The target is an HTH domain-containing protein from Bacillaceae.

Target sequence: MKTLTERERSILFLLRRGKTYQTGKSIAILMGVSPRTIRNDVKALNRVLRNYGAEIVSKRGMGSLALH

Starting nanobody, numbered sequentially along the chain: QVQLQESGGGLVQAGGSLRLSCAASGTSFSIAIAGWYRQAPGKEREFVATIFANGFTRYADSVKGRFTISRDNAKNTVYLQMNSLKPEDTAVYYCAVLFFDPLGTPYWGQGTQVTVSS

The two are predicted to dock like this:
Amino acid sequence: MKTLTERERSILFLLRRGKTYQTGKSIAILMGVSPRTIRNDVKALNRVLRNYGAEIVSKRGMGSLALH
Amino acid sequence: QVQLQESGGGLVQAGGSLRLSCAASGTSFSIAIAGWYRQAPGKEREFVATIFANGFTRYADSVKGRFTISRDNAKNTVYLQMNSLKPEDTAVYYCAVLFFDPLGTPYWGQGTQVTVSS
């Protein structure tokens, strides 16, 4: 049984509460990590979310992330 | 318009403490992520600390154990308690905030100077 890291839980909490868009670049800047780190976190989250019929999607042209 | 007002900077002796505040106004949206960043003369801006709405915090290694980020949701205000200050902590400190608003863009403060004398 895989558990989420604290960073992954925080990203999921943010996206669930945001209701629309949160840019991956903005999250990376605020967290003090690279944009690649956030992309990797999203990939890890999606592996877990798939089991619940959910996913984090990227909106083309804006770099925004939203939970579906 | 959204405004971030930083305060609490100043001159302090090494080993001393300061508490920085970042008060957000001009919005009804809650803070989703807030952080503190610093820039010394001639250097790149560097990450200091961040706090998420769910309480998750993260610190740069250089400040762990000495600095504490916190927030007061009722006041839309973020704090940085800085203890055991060192001359290398001398910098302009900036706050940055991402709100739960539809635009999802971060806002930056104008900065507050912290100077630590030996």
């Amino acid at each position: 049984m895989k558990t989420l890291t604290e960073r992954e839980r925080s990203i999921l909490f943010l996206l669930r509460r945001g209701k629309t868009y949160q840019t991956g670049k903005s999250i990376a800047i605020l967290m003090g990590v690279s944009p690649r780190t956030i992309r990797n976190d999203v990939k890890a989250l999606n592996r877990v979310l798939r089991n619940y019929g959910a996913e984090i999607v990227s909106k083309r042209g804006m770099g925004s992330l939203a939970l579906h | 318009q959204v405004q971030l007002q930083e305060s609490g900077g100043g001159l302090v002796q090494a080993g001393g403490s300061l508490r920085l505040s970042c008060a957000a106004s001009g919005t009804s949206f809650s803070i989703a992520i807030a952080g503190w960043y610093r820039q010394a003369p001639g250097k790149e801006r560097e990450f200091v600390a961040t706090i998420f709405a769910n309480g998750f915090t993260r610190y740069a290694d250089s400040v762990k154990g000495r600095f504490t980020i916190s927030r007061d949701n009722a006041k839309n205000t973020v704090y940085l308690q800085m203890n055991s200050l060192k001359p290398e902590d001398t910098a302009v400190y900036y706050c940055a905030v991402l709100f739960f608003d539809p635009l999802g863009t971060p806002y930056w403060g104008q900065g507050t100077q912290v100077t630590v004398s030996s």

All structures and binding outcomes described here are computational predictions, not measurements.

## Variant 1: A34V, N54L, L98N

In the binder, A34 of CDR1 grazes target L30, N54 of CDR2 hydrogen-bonds to target S10 and lies against F13, and L98 of CDR3 rests on target S26. Mutating all three makes binding less likely, by the model. No reliable pose emerges, and the loss cannot be assigned to any one mutation.

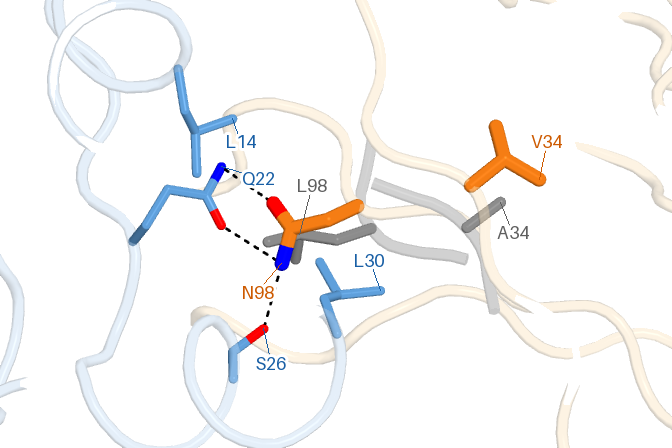
L98N and A34V near target L14, Q22, S26 and L30, with old side chains gray, new ones orange and target residues blue. Only one of the repeated predictions is pictured each time, with dashes for its possible hydrogen bonds; the discussion ignores those that don't recur across predictions.

## Variant 2: F99L, F100K

In CDR3, F99 brushes target Q22, while F100 packs against target L14 and R17. The model rates this variant less likely to bind than the starting design and cannot place it confidently. Lysine may suffer from bringing positive charge near R17, although F99L could also contribute.

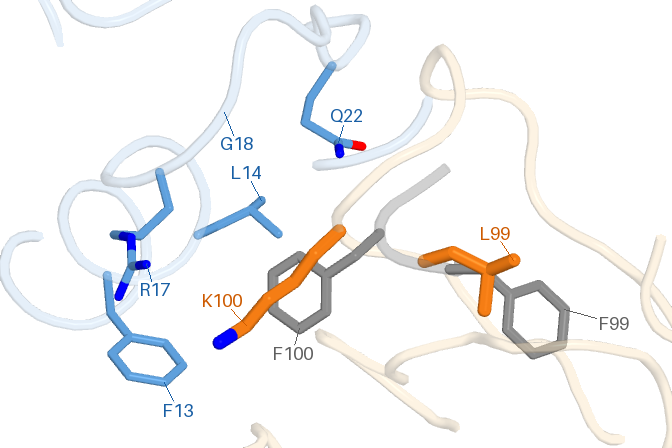
F100K and F99L beside target F13, L14, R17 and Q22.

## Variant 3: F56G

The CDR2 residue F56 lies across target E6, R7 and S10. With glycine there, predicted binding becomes less likely and the pose is uncertain. Removing the ring probably uncovers this stretch of helix and may loosen the loop.

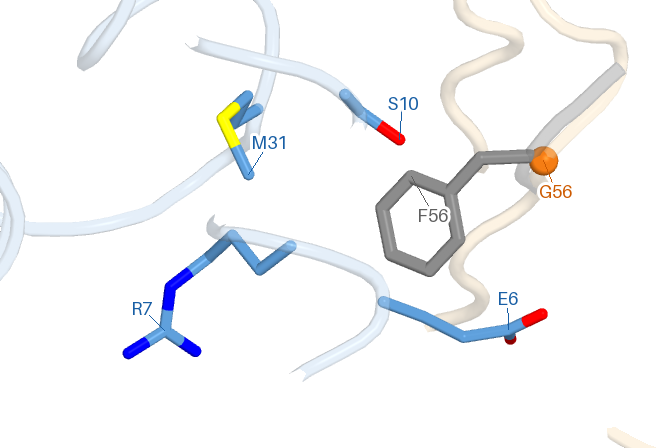
F56G, laid onto the earlier design's pose, with target E6, R7, S10 and M31.

## Variant 4: N54Q

This mutation lengthens the amide side chain that meets target S10 and F13. The variant is less likely to bind, by the model, and has no dependable pose. The longer chain may misplace its polar tip beside the F13 ring.

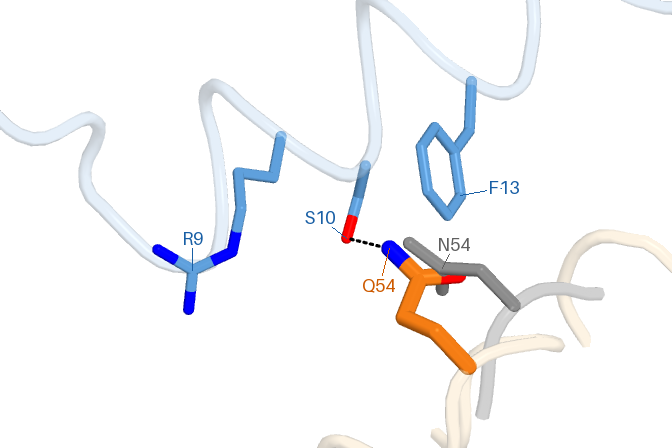
N54Q next to target R9, S10 and F13.

## Variant 5: A34P, F56L

Proline replaces A34, at the edge of target L30, and leucine replaces the ring covering target E6, R7 and S10. The predicted likelihood of binding falls, and no clear pose is found. Proline could distort the binder's backbone, or leucine could cover the helix less well than a flat ring.

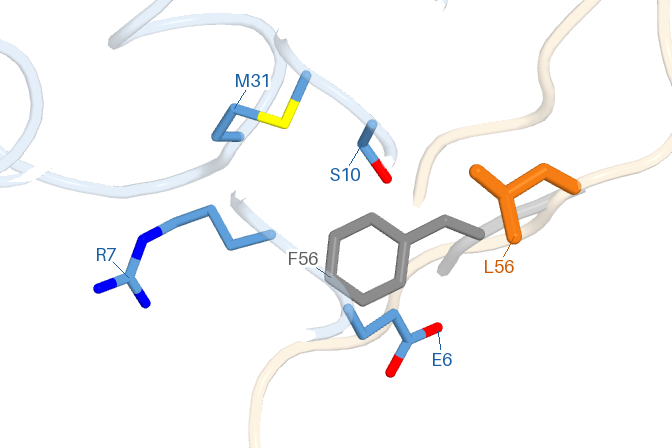
F56L facing target E6, R7, S10 and M31.

## Variant 6: A32R, F52H, L98V

Binder A32 makes marginal contact with target L14, F52 sits on target S10 and M31, and L98 meets target S26. This combination is predicted to be less likely to bind. Without a trustworthy pose the cause is unresolved, though arginine and histidine both add polarity near hydrophobic target residues.

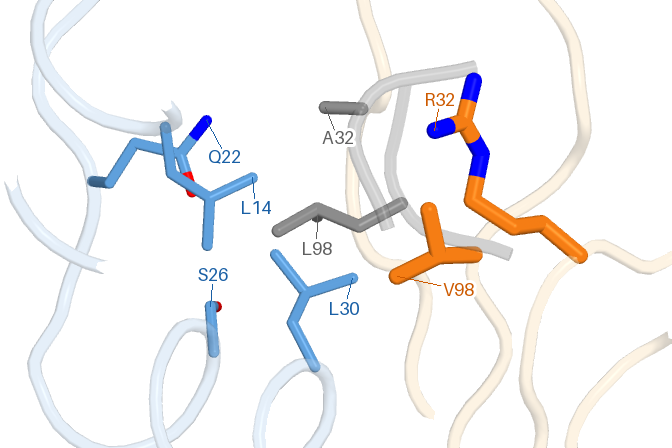
L98V and A32R near target L14, Q22, S26 and L30.

## Variant 7: F100W

Tryptophan enlarges the CDR3 ring that lies against target L14 and R17. The model finds binding less likely and settles on no pose. The space may be too tight for an indole.

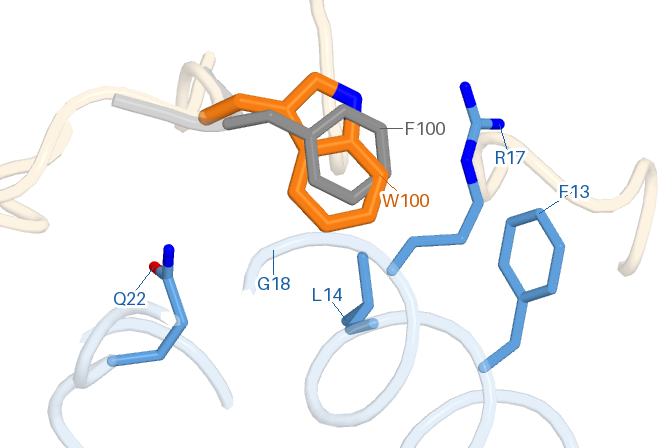
F100W beside target F13, L14, R17 and G18.

## Variant 8: A53I, F56W, P106L

In CDR2, A53 touches target F13 and F56 spans target E6, R7 and S10, while P106 of CDR3 rests on target S26. By the model, the variant is about as likely to bind as the starting design, which remains the best design so far.

I53 stays on F13, W56 retains only E6, and L106 reaches target I29 and L30 as well as S26. Binder Y37 shifts its packing from L30 to I29, and binder P102 meets target T20. Gains and losses may cancel.

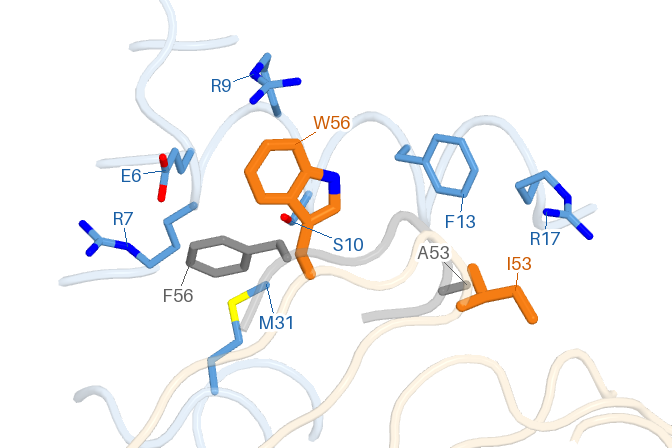
F56W and A53I with target E6, R7, S10 and F13.

## Variant 9: I33M, D101E

I33 of CDR1 sits in a hydrophobic patch formed by target L14, I27 and L30, and D101 of CDR3 skims target T20 and Q22. Together these mutations make binding more likely, by the model, and both are carried forward.

M33 keeps the same partners, E101 makes a backbone hydrogen bond with T20, and binder F52 now reaches L14. Flexible methionine may fit the patch better than branched isoleucine, but neither mutation is tested alone.

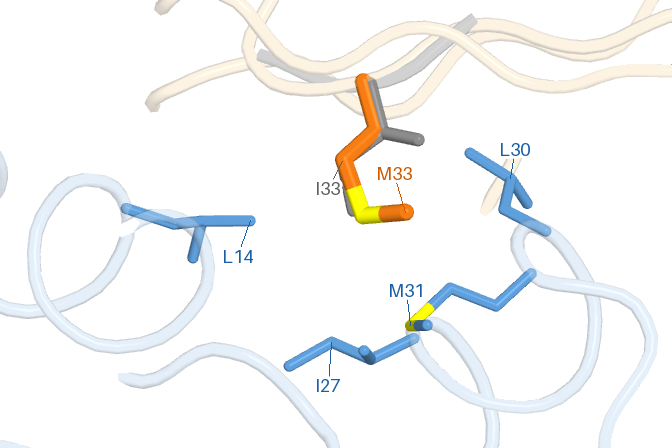
I33M among target L14, I27, L30 and M31.

## Variant 10: N54L

Leucine replaces the asparagine that hydrogen-bonds to target S10 and packs against S10 and F13. The resulting variant is far more likely to bind, by the model, and becomes the best design so far.

L54 gives up S10 and keeps F13. Binder M33 gains target M31, F52 gains I27 and F100 gains F13, while binder F56 loses S10 and W108 loses I29. A nonpolar neighbor for F13 appears to be worth more than the hydrogen bond. The loss in variant 1 therefore probably reflects its other mutations or its different background.

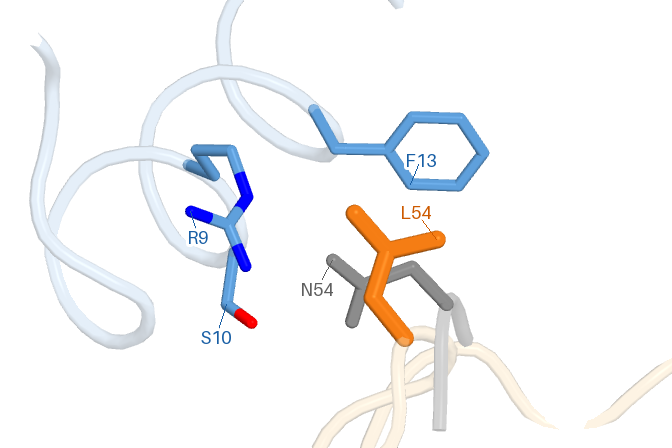
N54L next to target R9, S10 and F13.

## Variant 11: R58G

R58 of CDR2 hydrogen-bonds to the backbone of target M31, but also lies close to the like charge of target R7. Glycine leaves the variant far less likely to bind than the best design so far, by the model, with no reliable pose. The hydrogen bond, or the side chain's support of the loop, seems to outweigh any repulsion.

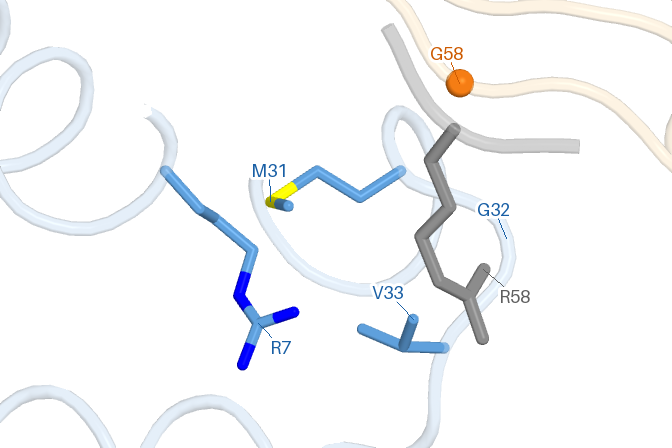
R58G near target R7, M31, G32 and V33.

## Variant 12: F52L, F56Q, G104H

Binder F52 now nestles among target S10, I11, L14, I27 and M31. F56 covers target E6 and R7, and G104 of CDR3 makes a backbone hydrogen bond with target S26. With all three replaced, the model considers binding far less likely and offers no convincing pose. The loss of either ring, or added bulk at a close backbone contact, could be responsible.

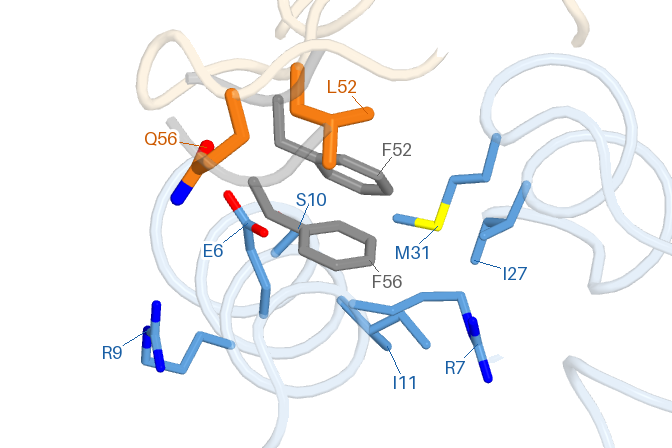
F52L and F56Q with target E6, R7, S10, I11, I27 and M31.

## Variant 13: F52W, F56N, R58K

These CDR2 mutations alter the ring between the target's helices, the ring over target E6 and R7, and the arginine bonded to the backbone of target M31. The predicted likelihood of binding drops sharply, and the pose is undetermined. Tryptophan may crowd the site, asparagine covers less surface, and lysine lacks arginine's hydrogen-bonding geometry, but their effects cannot be separated.

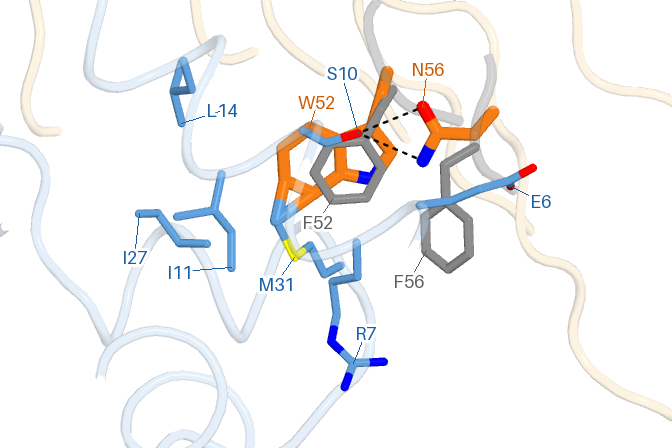
F52W and F56N with target E6, R7, S10, L14, I27 and M31.

## Variant 14: A53I

A branched side chain replaces the binder's small alanine against target F13. By the model, binding is far less likely, and no firm pose is obtained. Since variant 8 tolerates I53 alongside N54 and other mutations, the cost seems to depend on context. I53 and L54 may compete for room around F13.

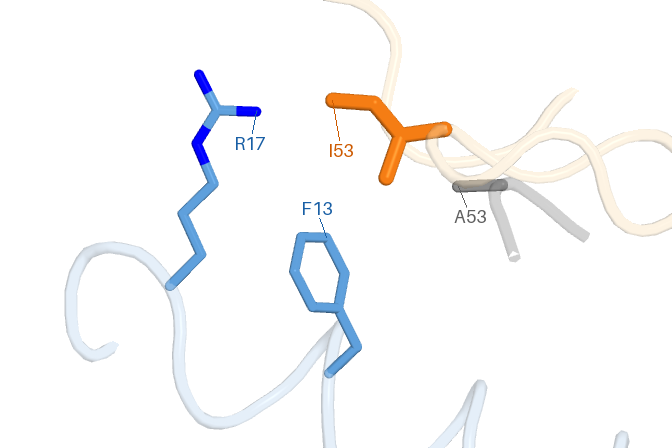
A53I facing target F13 and R17.

## Variant 15: F56Y

Tyrosine adds a hydroxyl to the ring over target E6 and R7. The variant is about as likely to bind as the best design so far, by the model, and is not carried forward. Y56 keeps both contacts, suggesting that the ring matters and the hydroxyl adds little.

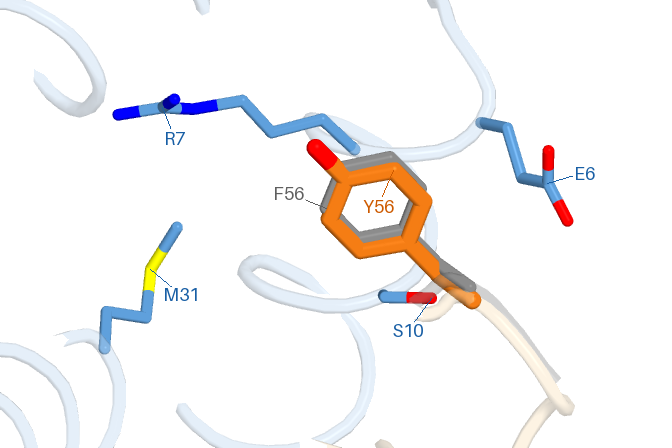
F56Y against target E6, R7, S10 and M31.

## Variant 16: F56D

Aspartate puts a short, negative side chain in place of the ring on target E6 and R7. The model judges binding far less likely and gives no credible pose. Any attraction to R7 apparently fails to offset the lost packing and possible repulsion from E6.

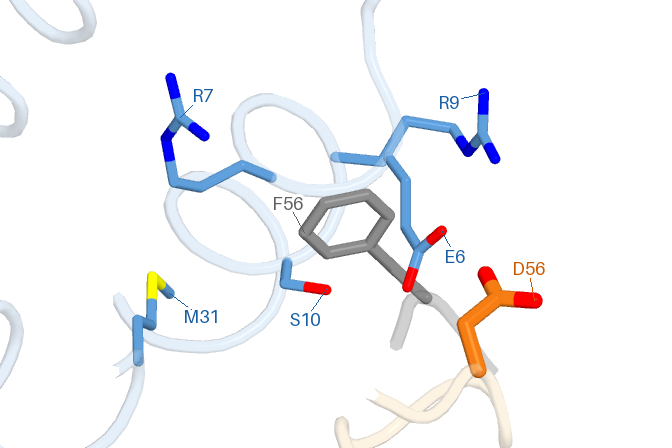
F56D near target E6, R7, R9 and S10.

## Variant 17: F56Y, E101N, P102N

Tyrosine again replaces the ring over target E6 and R7, while asparagines replace E101 and P102 of CDR3, neither of which has a steady target contact in the best design so far. This variant is more likely to bind, by the model, and all three mutations are kept.

Y56 retains E6 and R7, and neither asparagine engages the target steadily. Binder Y37 leaves target L30 and hydrogen-bonds to the backbone of I29 and G32, binder A96 gains L30, and F100 loses L14. Because F56Y alone changes little, the CDR3 pair may help by reshaping the loop, though the contacts do not establish this.

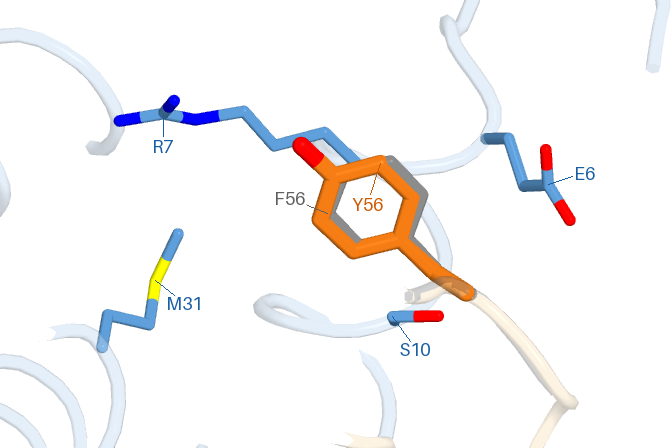
F56Y with target E6, R7, S10 and M31.

## What the predictions favor

The best design overall is variant 17, which differs from the start by I33M, N54L, F56Y, D101N and P102N. By the model it is far more likely to bind than the starting design, although its interface is predicted with only moderate confidence.

Final sequence: QVQLQESGGGLVQAGGSLRLSCAASGTSFSIAMAGWYRQAPGKEREFVATIFALGYTRYADSVKGRFTISRDNAKNTVYLQMNSLKPEDTAVYYCAVLFFNNLGTPYWGQGTQVTVSS

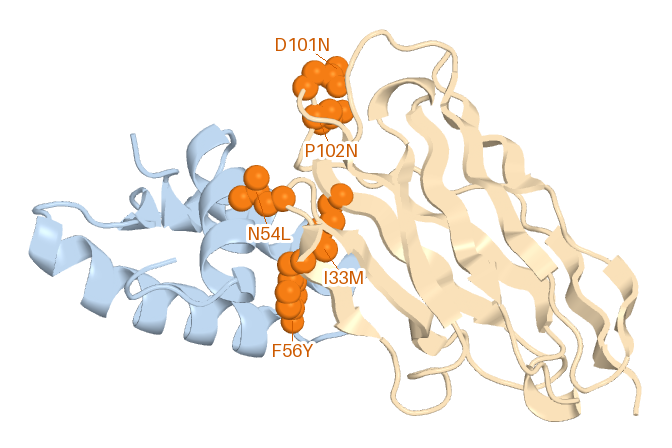
The final complex, with the target pale blue, the binder pale orange and side chains that differ from the start as orange spheres.

The predictions favor hydrophobic coverage of target L14, I27, L30 and M31, supplied chiefly by binder M33 and F52, with A96, L98 and P106 around L30. Target F13 suits the nonpolar L54 and F100, with a small residue at binder position 53. Target E6 and R7 are best covered by an aromatic ring at binder position 56, either phenylalanine or tyrosine.

Polar contacts mainly involve backbone. Binder Y37, T50 and R58 bond to the main chain from target I29 to G32, while L103 and G104 make backbone hydrogen bonds with target S26. Binder positions 101 and 102 accept neutral polar residues.

The predictions argue against glycine or aspartate at binder position 56, glycine at 58, glutamine at 54, tryptophan at 100, and isoleucine at 53 beside L54. Every replacement of F52 also comes with less likely predicted binding, though always alongside other mutations, so phenylalanine remains the cautious choice there.